A methionine flanked by two alanines, its flexible, sulfur-containing side chain set near the end of a helix, distinguished the site examined on an HPt domain-containing protein from Micrococcales. A 66-residue minibinder was varied against this target, with each variant compared with the parent sequence, meaning the best design up to that point. All structures and statements about binding came from computed predictions, and none was tested by experiment.

Target sequence: MLCGFIRHYEAMLDQRVERLQRALSAQDHEDWMDAVLSLKTSSAMAGAQALSTLAARLQEDFAKRPPAPVHWPPMERLAEIMEKLRRLAAETARQLQVFVQQVAGVI

Starting binder: MPPAFKGIAGILEATPEELEEFIEEVEELYEESRERRGDRRTPDDIDFDAQEEEFLAVVRSLIAAQ

In silico complex, binder last:
Amino acid sequence: MLCGFIRHYEAMLDQRVERLQRALSAQDHEDWMDAVLSLKTSSAMAGAQALSTLAARLQEDFAKRPPAPVHWPPMERLAEIMEKLRRLAAETARQLQVFVQQVAGVI
Amino acid sequence: MPPAFKGIAGILEATPEELEEFIEEVEELYEESRERRGDRRTPDDIDFDAQEEEFLAVVRSLIAAQ
């Protein structure tokens, strides 16, 4: 039920962030846009507002850029973005684990 | 800005109107995902989409119970 969905979201969260990194490494704008949308939608459903908001801003920023990698943010900026995503994902996972424990404890 | 409803913790205490708003927001994002990806969905995306359907059914249940 709700707890099952949240546990699945946590299990997939690292893979979704890593998909974003792989898309950058492959210089694949289309795959990056797909990955950021998956992160945005899953985070909205899980109630992970901060991640959903960050993903939406990244989606918007990349959508207005031409697809060619020469038009992407510099490599240093991309590395900063990915580090921020990883930190926020880790904090989100910790908060969701607390929520799941609270719901399970009530039942 | 997204609705005041934040996360799973709020679902159990949300009003029916807040839950309907949440469903609409999620459905818009899901529609955007389908339009964006078309046939390019990974197995992980397909699995998550199936979970979304189950999750929204639970949320609609909560609305009907009120």
């Amino acid at each position: 039920m709700l707890c099952g969905f949240i546990r699945h979201y946590e299990a997939m969260l690292d893979q979704r962030v890593e998909r974003l990194q792989r898309a950058l490494s492959a210089q694949d704008h289309e795959d990056w846009m797909d990955a950021v949308l998956s992160l945005k939608t899953s985070s909205a459903m899980a109630g992970a507002q901060a991640l959903s908001t960050l993903a939406a801003r990244l989606q918007e920023d990349f959508a207005k850029r031409p697809p060619a990698p020469v038009h992407w943010p510099p490599m240093e900026r991309l590395a900063e973005i990915m580090e921020k995503l990883r930190r926020l994902a880790a904090e989100t996972a910790r908060q969701l684990q607390v929520f799941v424990q609270q719901v399970a404890g009530v039942i | 800005m997204p609705p005041a409803f934040k996360g799973i913790a709020g679902i159990l205490e949300a009003t029916p109107e807040e839950l309907e708003e949440f469903i609409e927001e999620v459905e818009e994002l899901y529609e955007e995902s389908r339009e964006r990806r078309g046939d390019r969905r990974t197995p992980d995306d397909i699995d998550f989409d199936a979970q979304e359907e189950e999750f929204l059914a639970v949320v609609r249940s909560l609305i009907a119970a009120q």

The starting binder could not be placed on the target with confidence. Mutating its loop residue glycine 7 to threonine left predicted binding about the same. Threonine added a branched side chain and restricted the backbone, but the variant also lacked a reliable pose, so no contacts could be compared. It was not retained.

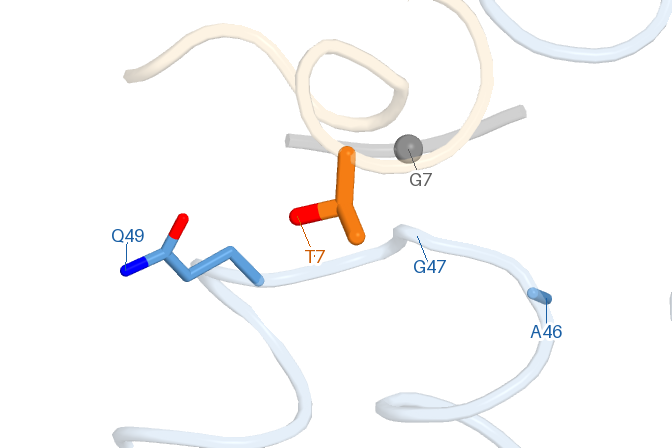
Binder glycine 7 to threonine, with the old residue in gray, the new one in orange and target Ala46, Gly47 and Gln49 in blue. The close-ups each come from a single predicted structure, whose polar contacts are dashed; the description keeps to bonds found in a majority of the models.

The next variant combined arginine 37 to tyrosine in the binder's second helix with glutamate 52 to arginine in its third. It was predicted to bind about as well as the parent sequence. Exchanging one charge for an aromatic ring and reversing another still gave no dependable placement, and both mutations were dropped.

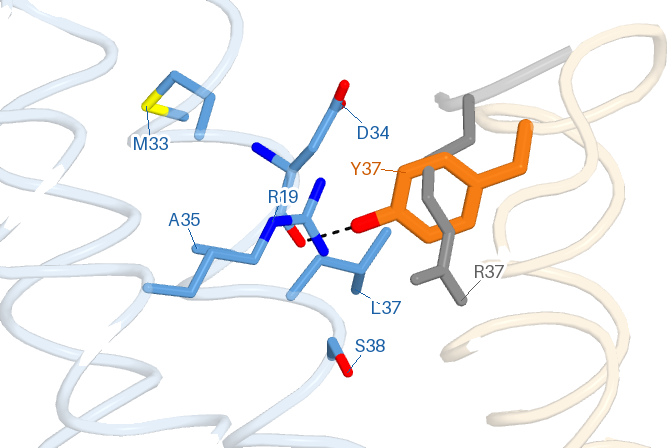
Binder arginine 37 to tyrosine, with target Arg19, Met33, Asp34, Leu37 and Ser38.

Phenylalanine 48 to leucine and phenylalanine 55 to tryptophan were introduced together in the third helix, and the variant was predicted to bind far more tightly. A defined interface appeared. Binder Leu48 rested against target Ser42, while binder Trp55 lay against target Phe5 and Met45 and made a hydrogen bond to the Met45 backbone. The smaller leucine may have fitted closer to the target helix, and the large indole ring suited the nonpolar pair, but this comparison could not separate their contributions. Both mutations entered the parent sequence.

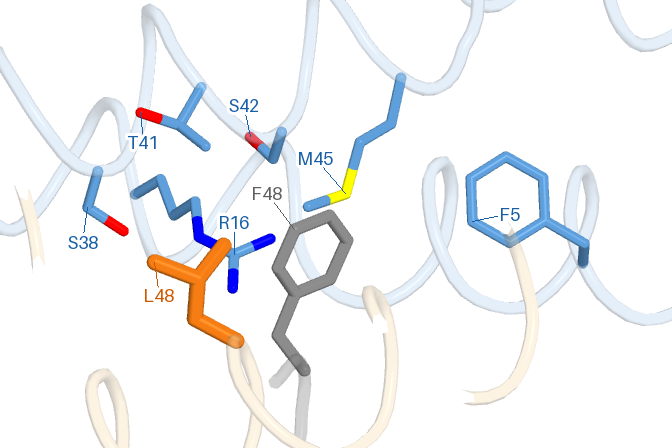
Binder phenylalanine 48 to leucine, with target Phe5, Arg16, Ser38, Thr41, Ser42 and Met45.

With glutamine 51 to aspartate, on the same helix, the binder was predicted to bind more weakly. Gln51 had contacted target His8 and formed a hydrogen bond with target Arg16. Asp51 touched target Phe5, hydrogen-bonded to His8 and formed a salt bridge with Arg16, while binder Glu54 lost its own hydrogen bond to His8. The new salt bridge thus brought no net benefit, perhaps because a shorter, charged side chain was costly to bury beside an aromatic ring. Glutamine was kept.

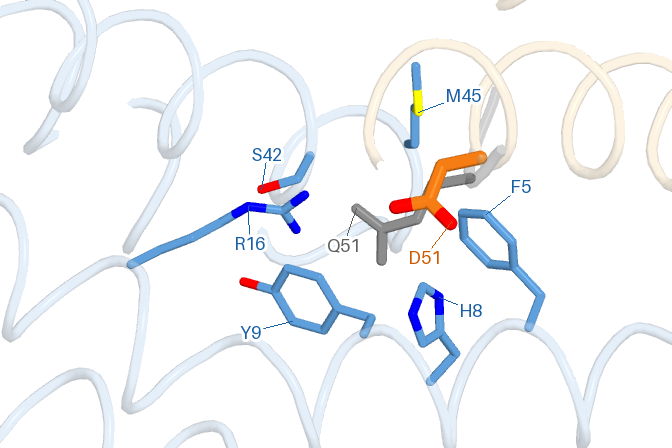
Binder glutamine 51 to aspartate, with target Phe5, His8, Tyr9 and Arg16.

Mutating the binder's phenylalanine 5 to leucine, in the N-terminal loop, made no appreciable difference to predicted binding. The phenylalanine had touched target Gln95, and leucine reached both Gln95 and Phe99. Elsewhere, binder Arg40 came close to the similarly charged target Arg19, which may have offset the added contact. The mutation was not carried forward.

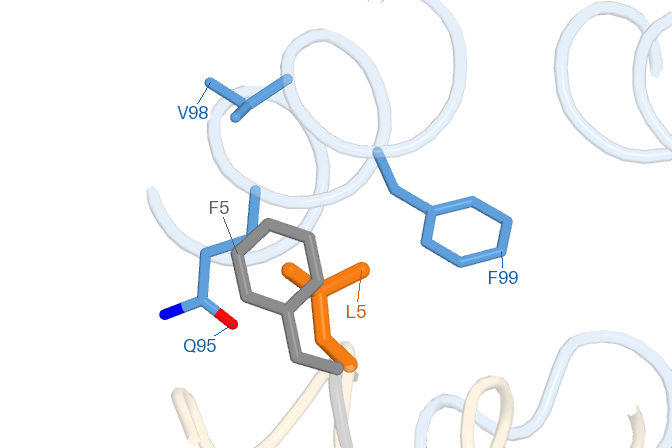
Binder phenylalanine 5 to leucine, with target Gln95, Val98 and Phe99.

A variant carrying arginine 36 to phenylalanine, in the second helix, was predicted to bind more tightly. Arg36 had lain across target Met33 and Leu37, with a salt bridge to Asp34 and a hydrogen bond to the Glu30 backbone. Phe36 gave up both polar bonds and packed against all four residues, suggesting that this patch was better served by a flat, nonpolar ring than by charge pairing. The backbone of binder Leu29 also gained a hydrogen bond to target Thr41, and binder Asp44 moved against target Arg19 while losing its bond to Ser38. This variant became the parent sequence.

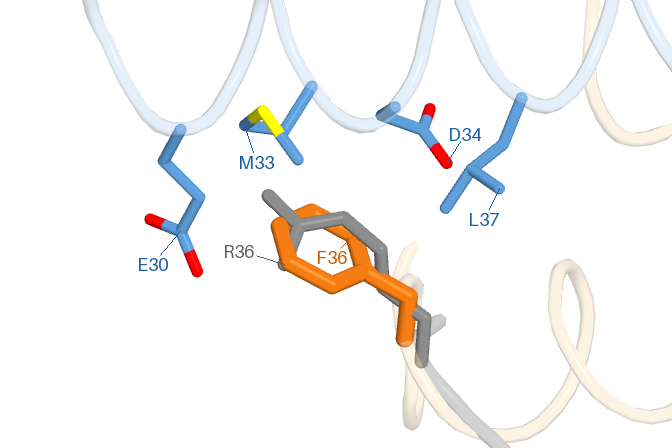
Binder arginine 36 to phenylalanine, with target Glu30, Met33, Asp34 and Leu37.

Glutamine 51 to aspartate was then tested in this background, where it was predicted to bind far more weakly. Gln51 had lain against target His8 and hydrogen-bonded to both the His8 backbone and Arg16. With aspartate, the binder no longer had a reliable placement. Aspartate was one carbon shorter and lacked the amide's hydrogen-bond donor, so it probably could not link these two partners in the same way. The parent sequence was unchanged.

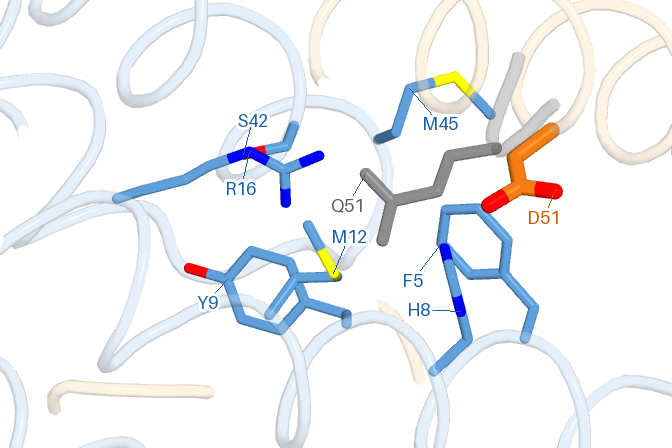
Binder glutamine 51 to aspartate, with target Phe5, His8, Met12 and Arg16.

Predicted binding was far weaker after mutation of aspartate 44 to alanine, near the start of the third helix. Asp44 had formed salt bridges with target Arg16 and Arg19, whereas the alanine variant could not be positioned with confidence. A methyl group offered nothing to balance two neighboring positive charges, so the carboxylate appeared to be an important anchor. Aspartate was retained.

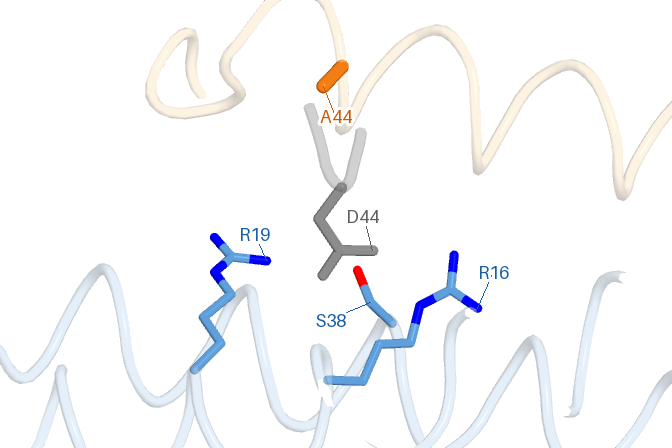
Binder aspartate 44 to alanine, with the variant laid onto the earlier design's pose beside target Arg16, Arg19 and Ser38.

One helical turn further along, aspartate 47 to asparagine gave a variant predicted to bind far more weakly. Asp47 had rested against target Met12, and the defined pose disappeared with asparagine. That contact alone did not explain the result, since the two side chains were nearly the same size. Loss of negative charge near target Arg16 was a plausible cause, and the mutation was discarded.

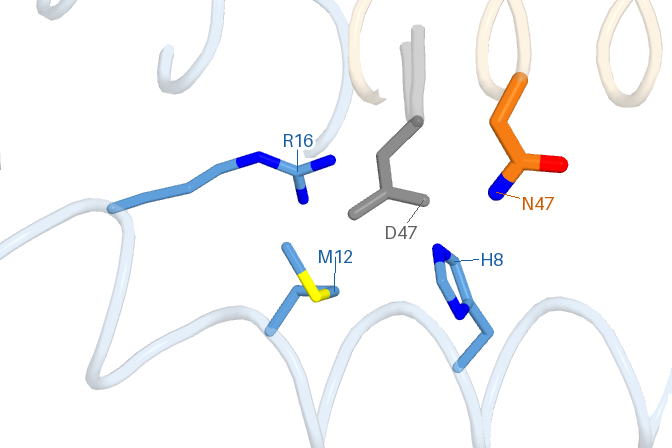
Binder aspartate 47 to asparagine, with target His8, Met12 and Arg16.

Changing the binder's methionine 1 to glutamate produced a sequence predicted to bind more weakly. Neither residue made a persistent contact with the target from this terminal position. In the second helix, binder Ser33 lost hydrogen bonds to target Thr41 and the Leu37 backbone, while binder Tyr30 came to touch Thr41. These distant shifts offered no clear explanation, and methionine was kept.

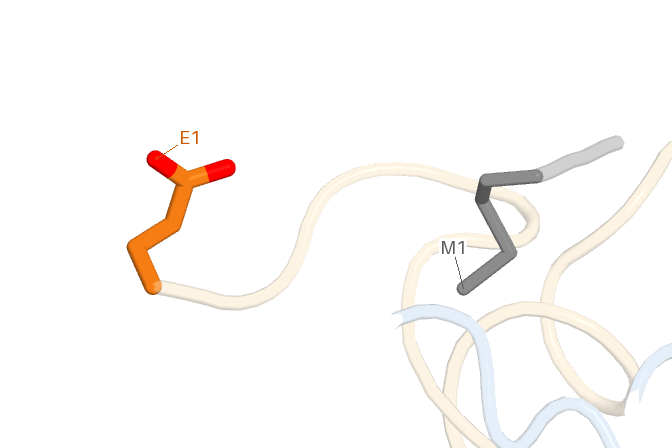
Binder methionine 1 to glutamate, with the old binder laid onto the new pose and no target residue close enough to be drawn.

The variant with phenylalanine 22 to aspartate, in the second helix, was predicted to bind far more weakly. Phe22 had covered target Ala44 and Met45, whereas Asp22 made no lasting contact. Binder Val26 also left Ala44, and binder Pro3 and Phe5 moved onto it. Binder Gly7 lost its backbone hydrogen bond to target Gly47, and binder Ile8 lost contact with target Phe99 while gaining Leu2. A small, charged residue apparently could not replace the ring on this hydrophobic surface, and the surrounding segments rearranged. Phenylalanine stayed.

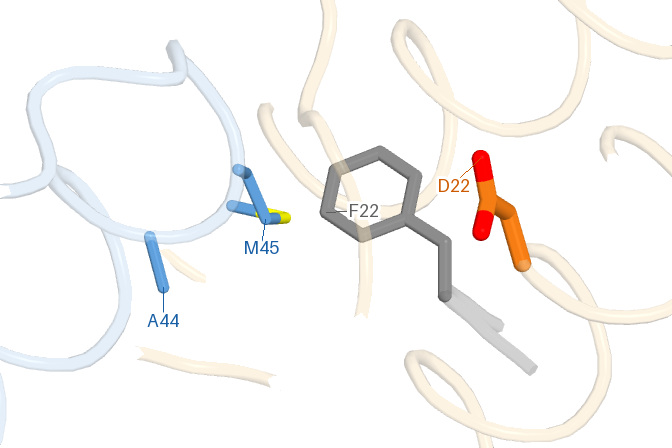
Binder phenylalanine 22 to aspartate, with target Ala44 and Met45.

Reverting tryptophan 55 to phenylalanine left predicted binding essentially unchanged. Phe55 still lay against target Phe5 and Met45, although the hydrogen bond to the Met45 backbone was gone and binder Val26 lost contact with target Ala44. Aromatic packing therefore seemed to matter more than the indole's hydrogen bond. The result also pointed to Leu48 as the likelier source of the earlier paired gain, though Phe36 had been added in the meantime. Trp55 remained in the parent sequence.

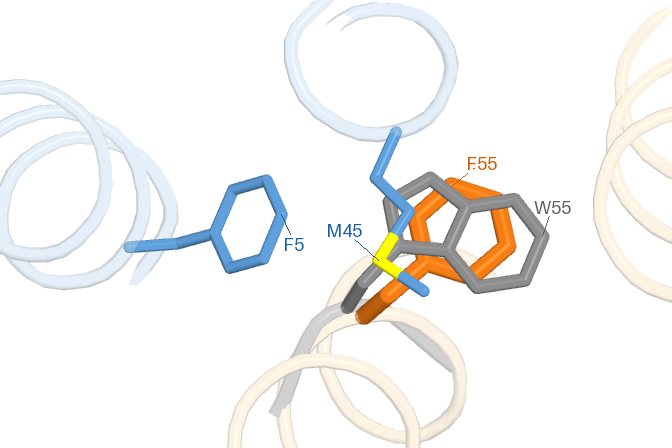
Binder tryptophan 55 to phenylalanine, with target Phe5 and Met45.

With isoleucine 8 to proline, at the start of the first helix, the binder was predicted to bind more tightly. Ile8 had contacted target Ile6, Ala46, Leu96 and Phe99, and Pro8 kept all but Ala46. Proline is well tolerated in the first turn of a helix, and its ring may have stiffened this segment while still supplying a nonpolar surface. Binder Ile11, Tyr30 and Asp44 gained contacts with target Leu2, Thr41 and Ser38, respectively. Binder Ser33 lost its hydrogen bonds to target Leu37 and Thr41, and binder Arg40 lost a salt bridge to target Asp34. The mutation was carried forward.

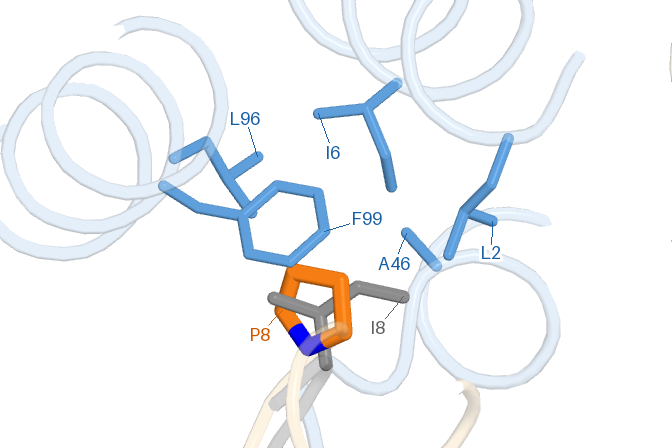
Binder isoleucine 8 to proline, with target Leu2, Ile6, Ala46, Leu96 and Phe99.

Glutamine 51 to aspartate, introduced into the Pro8 parent sequence, was predicted to make the binder bind far more weakly. Gln51 had fitted against target Phe5 and His8 while hydrogen-bonding to Arg16, and the aspartate variant had no dependable pose. Besides its shorter reach, a further carboxylate close to binder Asp47 and Glu54 may have been unfavorable. Glutamine was again retained.

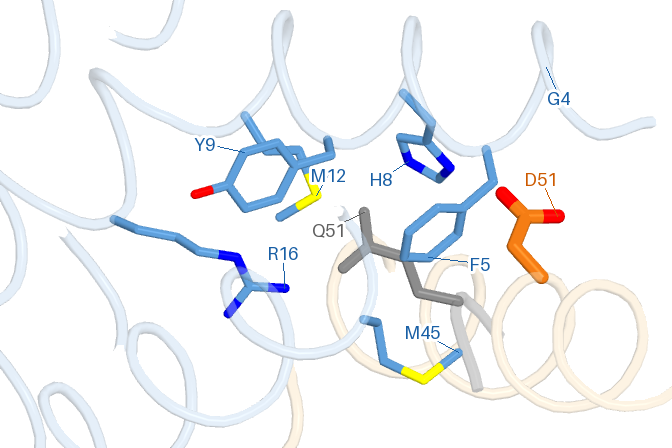
Binder glutamine 51 to aspartate, with target Phe5, His8, Tyr9, Met12 and Arg16.

Alanine 9 to glutamate in the first helix was combined with glutamine 51 to aspartate, and this variant was predicted to bind far more weakly. Ala9 had touched target Phe99, and Gln51 had contacted target Phe5, His8 and Arg16. The double mutant could not be placed reliably. Because Asp51 alone had already done as much, the effect of a charge beside Phe99 remained unresolved. Neither mutation was kept.

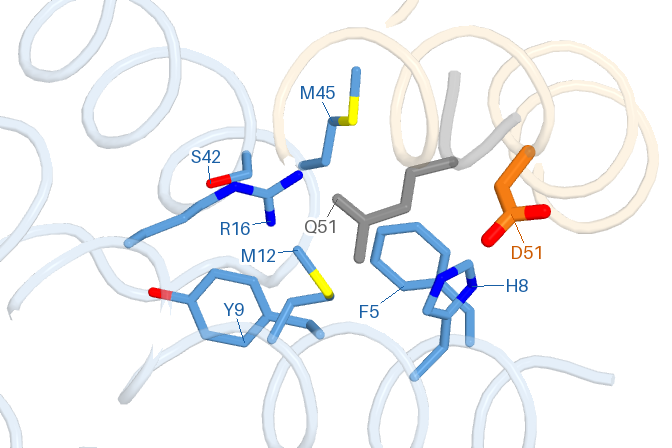
Binder glutamine 51 to aspartate, with the variant laid onto the earlier design's pose beside target Phe5, His8 and Arg16.

Mutation of glycine 7 to alanine, in the loop preceding Pro8, gave a binder predicted to bind far more weakly. Gly7 had formed a backbone-to-backbone hydrogen bond with target Gly47, whereas Ala7 only grazed that residue and binder Lys6 took over the bond. Binder Pro8, Phe22 and Glu54 lost contacts with target Leu96, Ala44 and the Phe5 backbone, respectively. New bonds from binder Ala4 to target Gln95 and from binder Arg40 to target Asp34 did not compensate. The close approach of the two backbones probably depended on glycine's small size or flexibility. The earlier threonine had been neutral, but in a binder with no defined pose to lose. Glycine was kept.

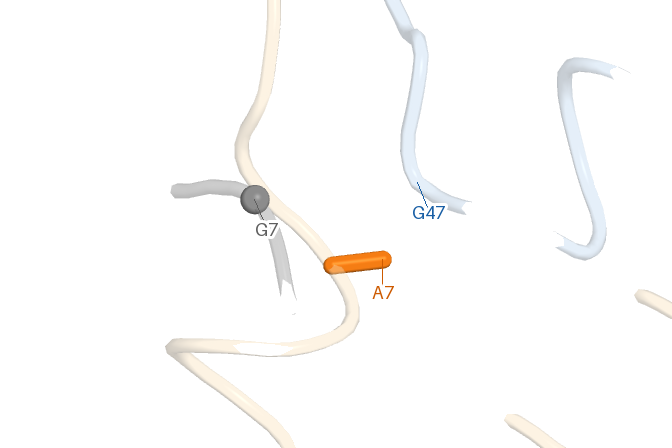
Binder glycine 7 to alanine, with the old binder laid onto the new pose beside target Gly47.

The best design overall carried four mutations: isoleucine 8 to proline, arginine 36 to phenylalanine, phenylalanine 48 to leucine and phenylalanine 55 to tryptophan. It had a confidently modelled interface and was predicted to bind far more tightly than the starting binder.

Final binder: MPPAFKGPAGILEATPEELEEFIEEVEELYEESREFRGDRRTPDDIDLDAQEEEWLAVVRSLIAAQ

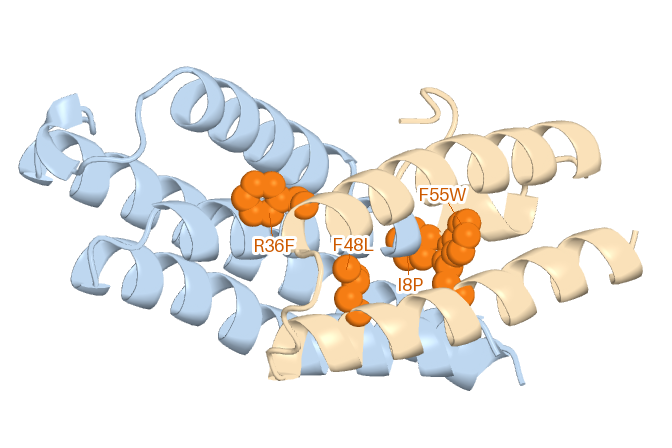
The whole final complex, with the target in pale blue, the binder in pale orange and the side chains that differ from the start as orange spheres.

Taken together, the predictions favored nonpolar coverage around target Met45, supplied by phenylalanine at binder position 22, leucine at 48 beside target Ser42, and either tryptophan or phenylalanine at 55. They also favored phenylalanine at binder position 36 over target Met33 and Leu37, proline at 8 against target Ile6, Leu96 and Phe99, and glycine at 7 against the target Gly47 backbone. On the polar side of the site, they favored aspartates at binder positions 44 and 47, which in the final model both paired with target Arg16, with Asp44 also reaching Arg19. Binder position 51, between target Phe5, His8 and Arg16, was better served by neutral glutamine. The changes to avoid, according to these predictions, were aspartate at 22 or 51, removal of the charge at 44 or 47, even a methyl side chain at 7 and, for unclear reasons, glutamate at 1.